Target (an NlpC/P60 family protein from Micrococcales): MVAPPNGNVVQTAIAFARSQLGKPYVLGGAGPNTWDCSGLTMKAYAYAGVYIGAHSVNDQYYTARNKGQLVSYGAKQAGDLIFWGSGPGDFYHVGIYIGNGQMIAAPTEGDVVKVQSVWGSPWSQVARPSA

Starting nanobody (VHH): QVQLVESGGGLVQAGGSLRLSCAASGAGFSRLNMTWFRQAPGKEREFVAAVSSHGRGTTYLPSVKGRFTISRDNAKNTVYLQMSSLKPEDTAVYYCGGLSTNRVTDEEAIDYWGQGTQVTVSS

Computed backbone of the complex, before any changes:
């Protein structure tokens, strides 16, 4: 059983991510001016006082697993981290779920931090760092 | 473990082009972000270019942006650095690096290094 999300942590992390909307994606970006996917998630949760793992999608998954913070994708809630890839060690993308089928992410080269619909076939588990 | 071997270095006139290759052996290449660093004589190793494991993200040292292009071919376990409009100040040993984190410009974060290939740009 995973603990419920902490609403203050979630609201703070999402507010941070929203404040970065429109900033360019750059591989290796961890703010303040440019972001990649795991740099954004790391700094958003760090702003909320929560360590979620290093600047690495896979480390953020492993950190959540080690803390007992993984939940089924079907049970996702705002603040959860959504992963893309073929499994642990092979994740290549992460976003912050914000509800209603939407997420904030730094998506790819040539793009910006944005709100977008959750796309494709995400991994079957999400991470709940606020729990 | 991943082992990295660079090739394609050599002597070239200013304004010329070279293509460096970095061949990876061992398991796990497709999981690594890949980077090129260079080291001129008497200087510290400096970041040149990086590409993400899935190829969607790149970043470049500002002085080479527009002249160098990094790419990768995961089917061939190879990363490339296409260098154009070469200048004498590009003369260095070029090193291929691989890492599991996105700290691609941080020399200390690199998990695997190649032995390097010499590039010499004459005027």
């Amino acid at each position: 059983m995973v603990a419920p999300p902490n609403g203050n942590v979630v609201q703070t992390a999402i507010a941070f991510a929203r404040s970065q909307l429109g900033k360019p994606y750059v591989l290796g970006g961890a703010g303040p001016n440019t972001w990649d996917c795991s740099g954004l998630t790391m700094k958003a949760y760090a702003y909320a006082g929560v360590y979620i793992g290093a600047h690495s999608v896979n480390d953020q998954y492993y950190t959540a697993r080690n803390k007992g913070q993984l939940v089924s994708y079907g049970a996702k809630q705002a603040g959860d981290l959504i992963f893309w890839g073929s499994g642990p060690g092979d994740f290549y993308h992460v976003g912050i779920y914000i509800g209603n089928g939407q997420m904030i992410a730094a998506p790819t080269e040539g793009d910006v931090v944005k709100v977008q619909s959750v796309w494709g076939s995400p991994w079957s588990q999400v991470a709940r760092p606020s729990a | 473990q991943v082992q990295l071997v660079e090739s394609g270095g050599g002597l070239v006139q200013a304004g010329g082009s070279l293509r460096l290759s970095c061949a990876a052996s061992g398991a796990g290449f497709s999981r690594l972000n890949m980077t090129w660093f260079r080291q001129a004589p008497g200087k510290e190793r400096e970041f040149v270019a990086a590409v993400s494991s899935h190829g969607r993200g790149t970043t470049y040292l500002p002085s080479v942006k527009g002249r160098f292009t990094i790419s990768r071919d995961n089917a061939k376990n190879t990363v490339y650095l296409q260098m154009s409009s070469l200048k004498p100040e590009d003369t260095a040993v070029y090193y291929c690096g691989g890492l599991s984190t996105n700290r691609v410009t941080d020399e200390e974060a690199i998990d695997y290094w190649g032995q390097g290939t010499q590039v010499t740009v004459s005027s």

The site is mostly loops, including target residues Tyr25 to Gly28, Asp36, His55, Ser56, Pro88 to Asp90, Thr108 and Glu109, along with Ser38 in a helix and Tyr92 in a strand. Numbering is sequential along each chain, not an antibody scheme. All structures and changes in binding here come from prediction, not measurement. Each variant is built on and compared with the template, meaning the best design so far, and all mutations are in the nanobody.

## Variant 1: H54I

His54 in CDR2 packs against target Tyr92. Isoleucine here is predicted to impair binding severely, and no reliable pose emerges. A branched, purely hydrophobic side chain may suit this spot near target Asp90 poorly.

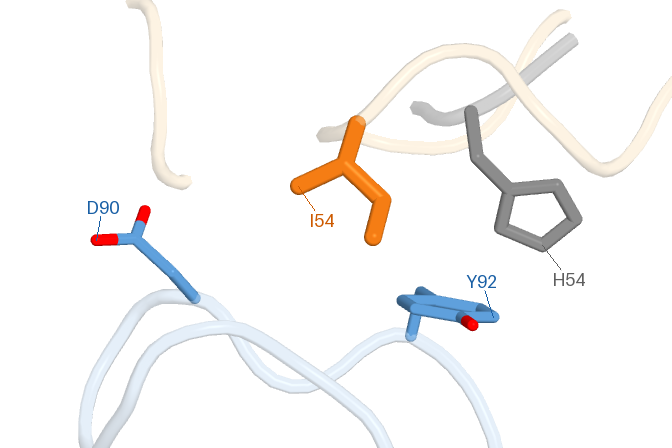
H54I by target Asp90 and Tyr92, with the old side chain gray, the new one orange and target residues blue. Only one of the repeated predictions is pictured each time, with dashes for its possible hydrogen bonds; the description keeps to bonds found in a majority of the models.

## Variant 2: G57A

Gly57 in CDR2 only grazes target Tyr25, Leu27 and Glu109. The mutation is expected to enhance affinity and becomes the template. Ala57 packs against Tyr25 and Leu27, so its methyl group probably fills a small hydrophobic gap. Nanobody Arg31 stops packing against target Asp90 but keeps their salt bridge.

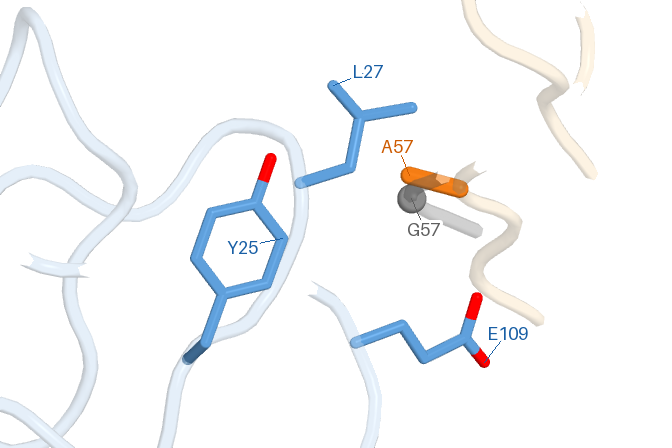
G57A with target Tyr25, Leu27 and Glu109.

## Variant 3: T58S+N102Y

Thr58 in CDR2 hydrogen-bonds to target Glu109. Asn102 in CDR3 hydrogen-bonds to target Asp36, packs against Asp36 and His55, and makes a backbone-to-backbone bond with His55. Predicted binding is about unchanged, so the template stays.

Ser58 loses the Glu109 bonds. Tyr102 gives up the Asp36 hydrogen bond but keeps the other contacts, adds packing on target Leu27, Ser56 and Val57, and bonds to the Tyr92 backbone. Gains and losses may cancel.

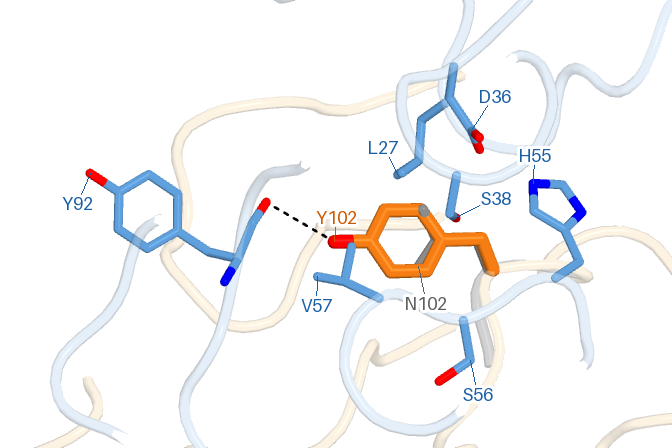
N102Y among target Leu27, Asp36, His55, Ser56, Val57 and Tyr92.

## Variant 4: T59Y+N102M

Thr59 in CDR2 packs against target Leu27, while Asn102 holds target Asp36 and His55. This pair is expected to reduce affinity sharply, leaving no dependable pose. Tyrosine may crowd Leu27, and methionine cannot replace the hydrogen bond to Asp36; either could be responsible.

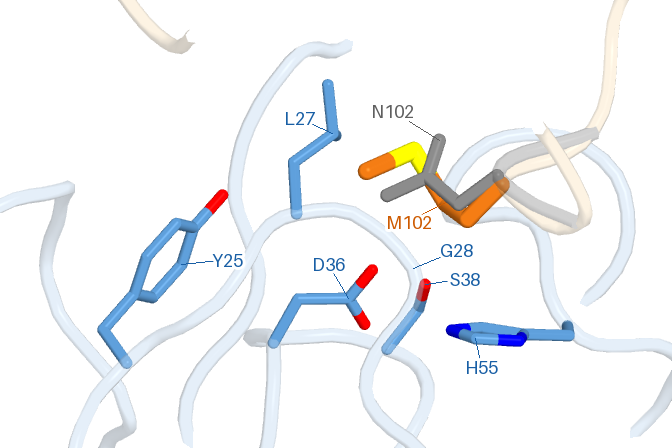
N102M overlaid on the template's pose, near target Leu27, Asp36 and His55.

## Variant 5: R31H+H54F

Arg31 in CDR1 packs against target Gly89 and forms a salt bridge with Asp90; His54 rests on Tyr92. The variant is predicted to impair binding heavily and cannot be placed with confidence. Histidine is shorter than arginine and mostly neutral, which likely costs the salt bridge, while position 54 again loses its polarity.

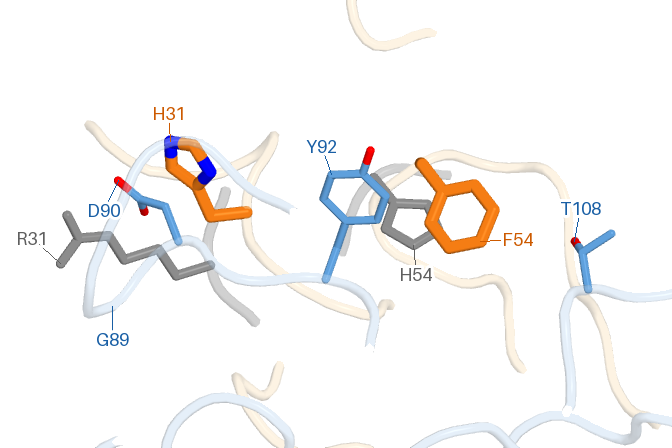
R31H+H54F with target Gly89, Asp90, Tyr92 and Thr108.

## Variant 6: V104I+T105R

In CDR3, Val104 packs against target Leu27, and Thr105 has no consistent contact. Together the mutations are predicted to improve binding, and both enter the template. Ile104 reaches target Gly28 as well as Leu27, and Arg105 hydrogen-bonds to the Leu27 backbone. Both longer side chains engage the same loop, so either may account for the gain.

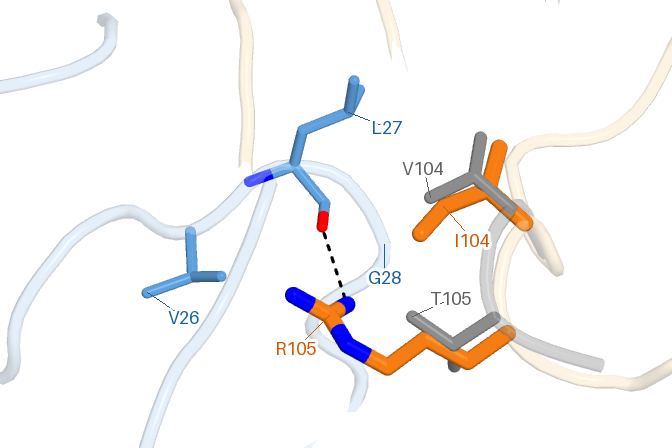
V104I+T105R beside target Val26, Leu27 and Gly28.

## Variant 7: R103G

Arg103 in CDR3 only brushes target His55. Replacing it with glycine is expected to reduce affinity greatly. Gly103 still brushes His55, but neighboring Ile104 stops packing against target Leu27. Glycine's flexibility may loosen CDR3, which would explain how a marginal contact position matters so much.

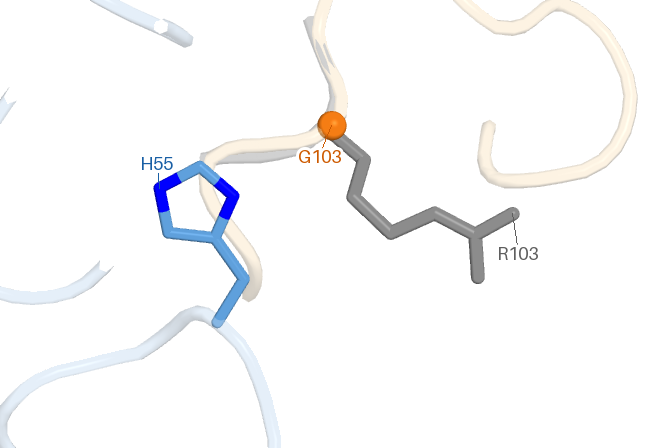
R103G next to target His55.

## Variant 8: A50K

Ala50 in CDR2 makes only faint contact with target Leu27. Lysine is predicted to impair binding badly, with no credible pose. A long, charged side chain probably finds neither room nor a partner beside the leucine.

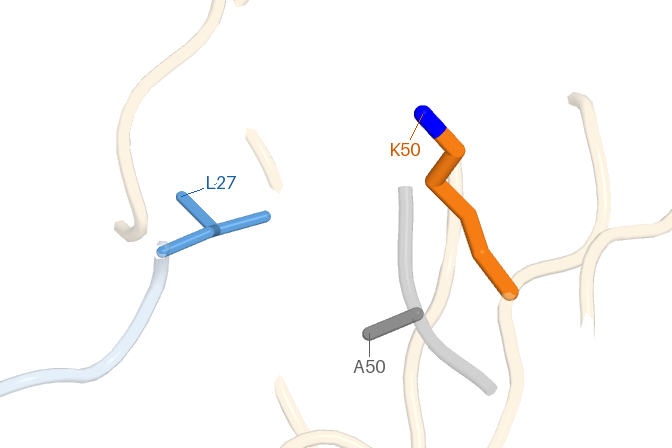
A50K next to target Leu27.

## Variant 9: A50M+A57R

Ala50 lies at the edge of target Leu27, and Ala57 packs against it. A steep drop in affinity is expected, and the pose becomes uncertain. Two much larger side chains plausibly overfill the space around Leu27, though their effects cannot be separated.

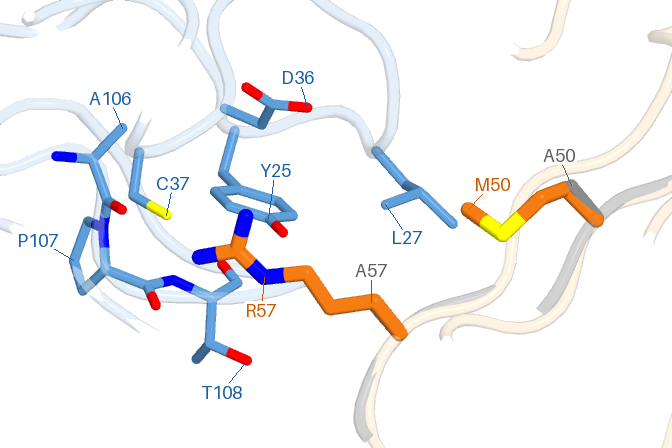
A50M+A57R overlaid on the template's pose, near target Tyr25, Leu27, Asp36 and Thr108.

## Variant 10: H54Q+I110T

His54 packs against target Tyr92, while Ile110 in CDR3 makes no lasting target contact. The combination is expected to enhance affinity, and both mutations are carried forward.

Gln54 only skims target Asp90 and Tyr92, and Thr110 still has no steady partner, so these contacts do not explain the gain. Glutamine does keep position 54 polar, unlike isoleucine or phenylalanine, but Thr110 could equally be contributing.

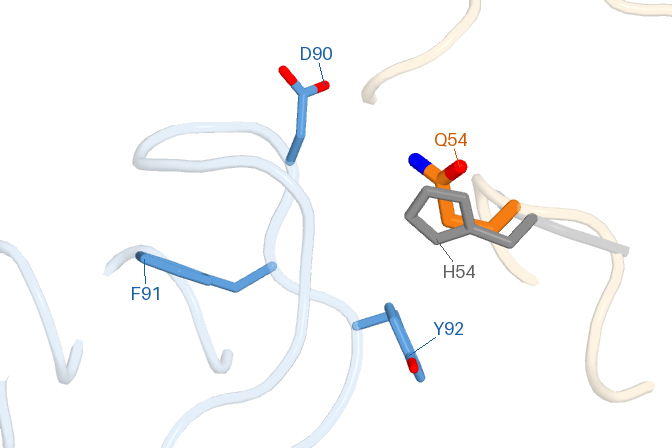
H54Q with target Asp90, Phe91 and Tyr92.

## Variant 11: T58R+R103S

Thr58 hydrogen-bonds to target Glu109, and Arg103 lightly touches His55. The pair is predicted to leave binding much the same and is not kept.

Arg58 retains a backbone hydrogen bond with Glu109 and forms a salt bridge to it. Ser103 stays marginal, and Ile104 picks up packing on target Gly28. Position 103 apparently need not be arginine, unless the new salt bridge masks a loss.

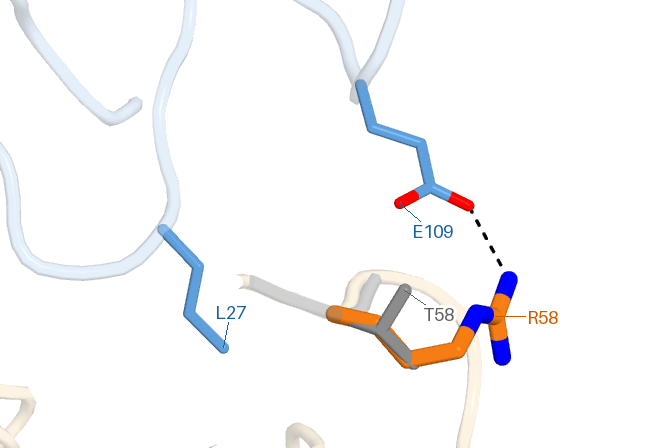
T58R with target Leu27 and Glu109.

## Variant 12: R31P+T59N

Arg31 packs against target Gly89, bonds to its backbone and pairs with Asp90; Thr59 packs against Leu27. These mutations are expected to reduce affinity substantially.

Pro31 hardly reaches Gly89 or Asp90, and Asn59 trades packing for a hydrogen bond to the Leu27 backbone. Nanobody Arg56 also loses its packing on target Tyr92, and Arg105 its bond to Leu27. One new bond seems insufficient to offset losses across all three CDRs.

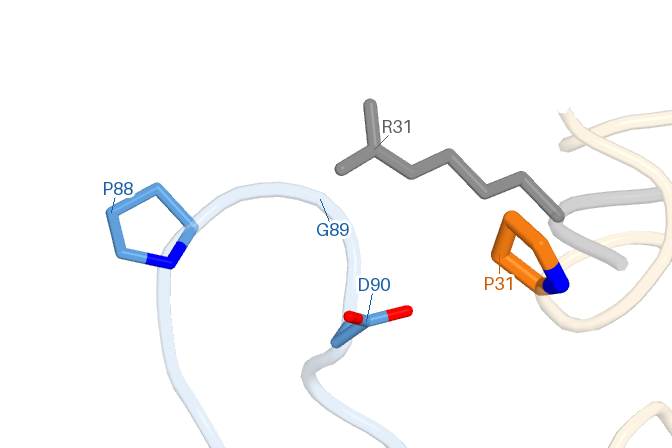
R31P beside target Pro88, Gly89 and Asp90.

## Variant 13: T59A+I104L

Thr59 packs against target Leu27, whereas Ile104 only grazes Leu27 and Gly28 in the current template. The variant is predicted to impair binding strongly and yields no trustworthy pose. Both mutations remove a beta-branched side chain, which might weaken packing or alter loop shape.

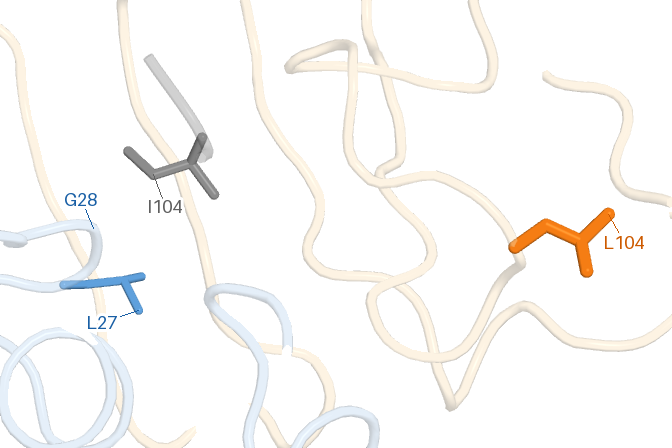
I104L overlaid on the template's pose, near target Leu27 and Gly28.

## Variant 14: A50L+R105L

Ala50 just touches target Leu27, and Arg105 hydrogen-bonds to that residue's backbone. Expected affinity falls a long way, and no pose is convincing. A leucine side chain cannot donate the bond at 105, and added bulk at 50 may again be the problem.

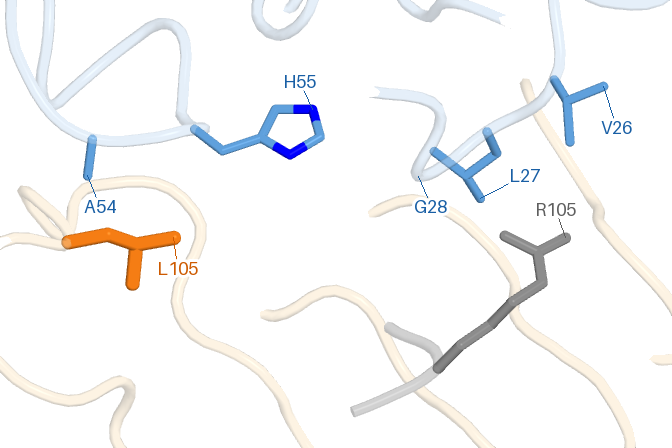
R105L overlaid on the template's pose, near target Val26, Leu27 and Gly28.

## Variant 15: N102G+R103V

Asn102 engages target Asp36 and His55, while Arg103 has only a light contact with His55. Changing both is predicted to impair binding severely, without a reliable pose. Glycine removes the side chain that meets Asp36 and may loosen CDR3; valine's share is unknown.

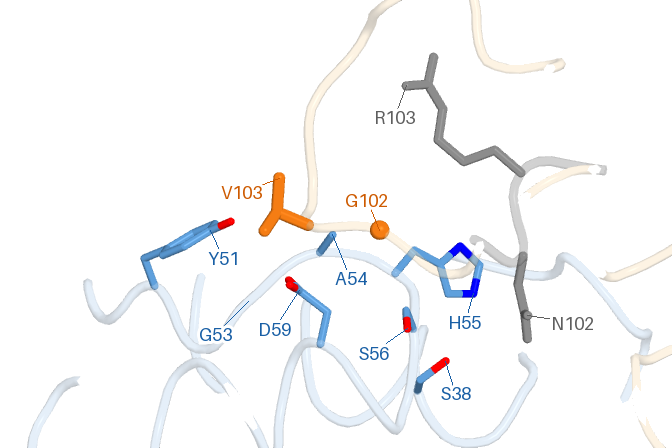
N102G+R103V overlaid on the template's pose, near target Ser38, His55 and Ser56.

## Variant 16: T59F

Thr59 packs against target Leu27. Phenylalanine is expected to reduce affinity sharply, and the complex cannot be modelled confidently. The ring is probably too large, suggesting that Tyr59 alone could have accounted for the outcome of variant 4.

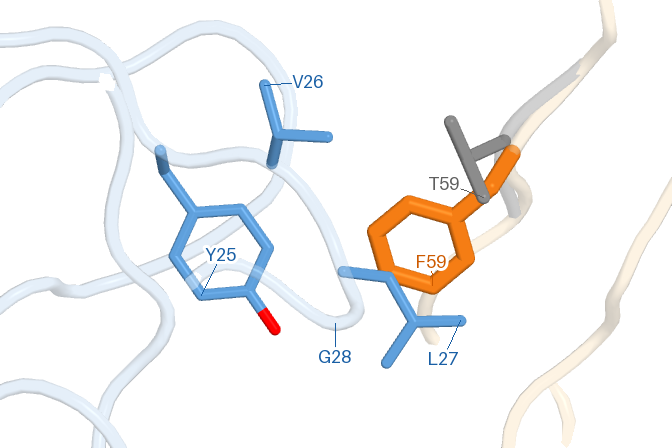
T59F overlaid on the template's pose, near target Tyr25, Val26, Leu27 and Gly28.

## The resulting design

The best design carries H54Q+G57A+V104I+T105R+I110T. It has a confidently modelled interface and is predicted to bind far better than the starting nanobody.

Final sequence: QVQLVESGGGLVQAGGSLRLSCAASGAGFSRLNMTWFRQAPGKEREFVAAVSSQGRATTYLPSVKGRFTISRDNAKNTVYLQMSSLKPEDTAVYYCGGLSTNRIRDEEATDYWGQGTQVTVSS

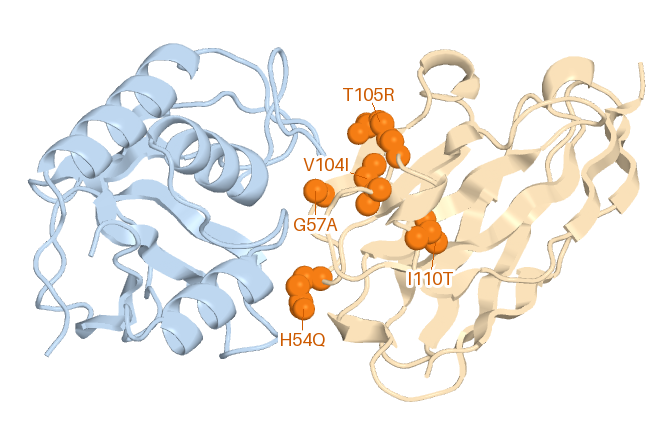
The final complex, with the target pale blue, the nanobody pale orange and mutated side chains as orange spheres.

## What this target wants

The predictions favor small side chains fitted closely around target Leu27. Nanobody Ser52, Ala57 and Thr59 pack against it, with Ala50 nearby, and Arg105 bonds to its backbone. Ile104 is favored jointly with Arg105, although its own contact ends up light.

Around that center, the models favor polar partners for the target's acidic residues: Arg31 for Asp90, Thr58 for Glu109, and Asn102 for Asp36, with a backbone bond to His55. Nanobody Arg56 packs against target Tyr92. Arginine at 58 and tyrosine at 102 appear tolerated, each seen only alongside another mutation. Position 54 seems to prefer a polar residue, with Gln54 favored in combination with Thr110.

The single mutations argue against isoleucine at 54, lysine at 50, phenylalanine at 59 and glycine at 103. Less directly, the paired ones caution against bulk at 50 or 57, any replacement of Thr59, and giving up Arg31 or Arg105.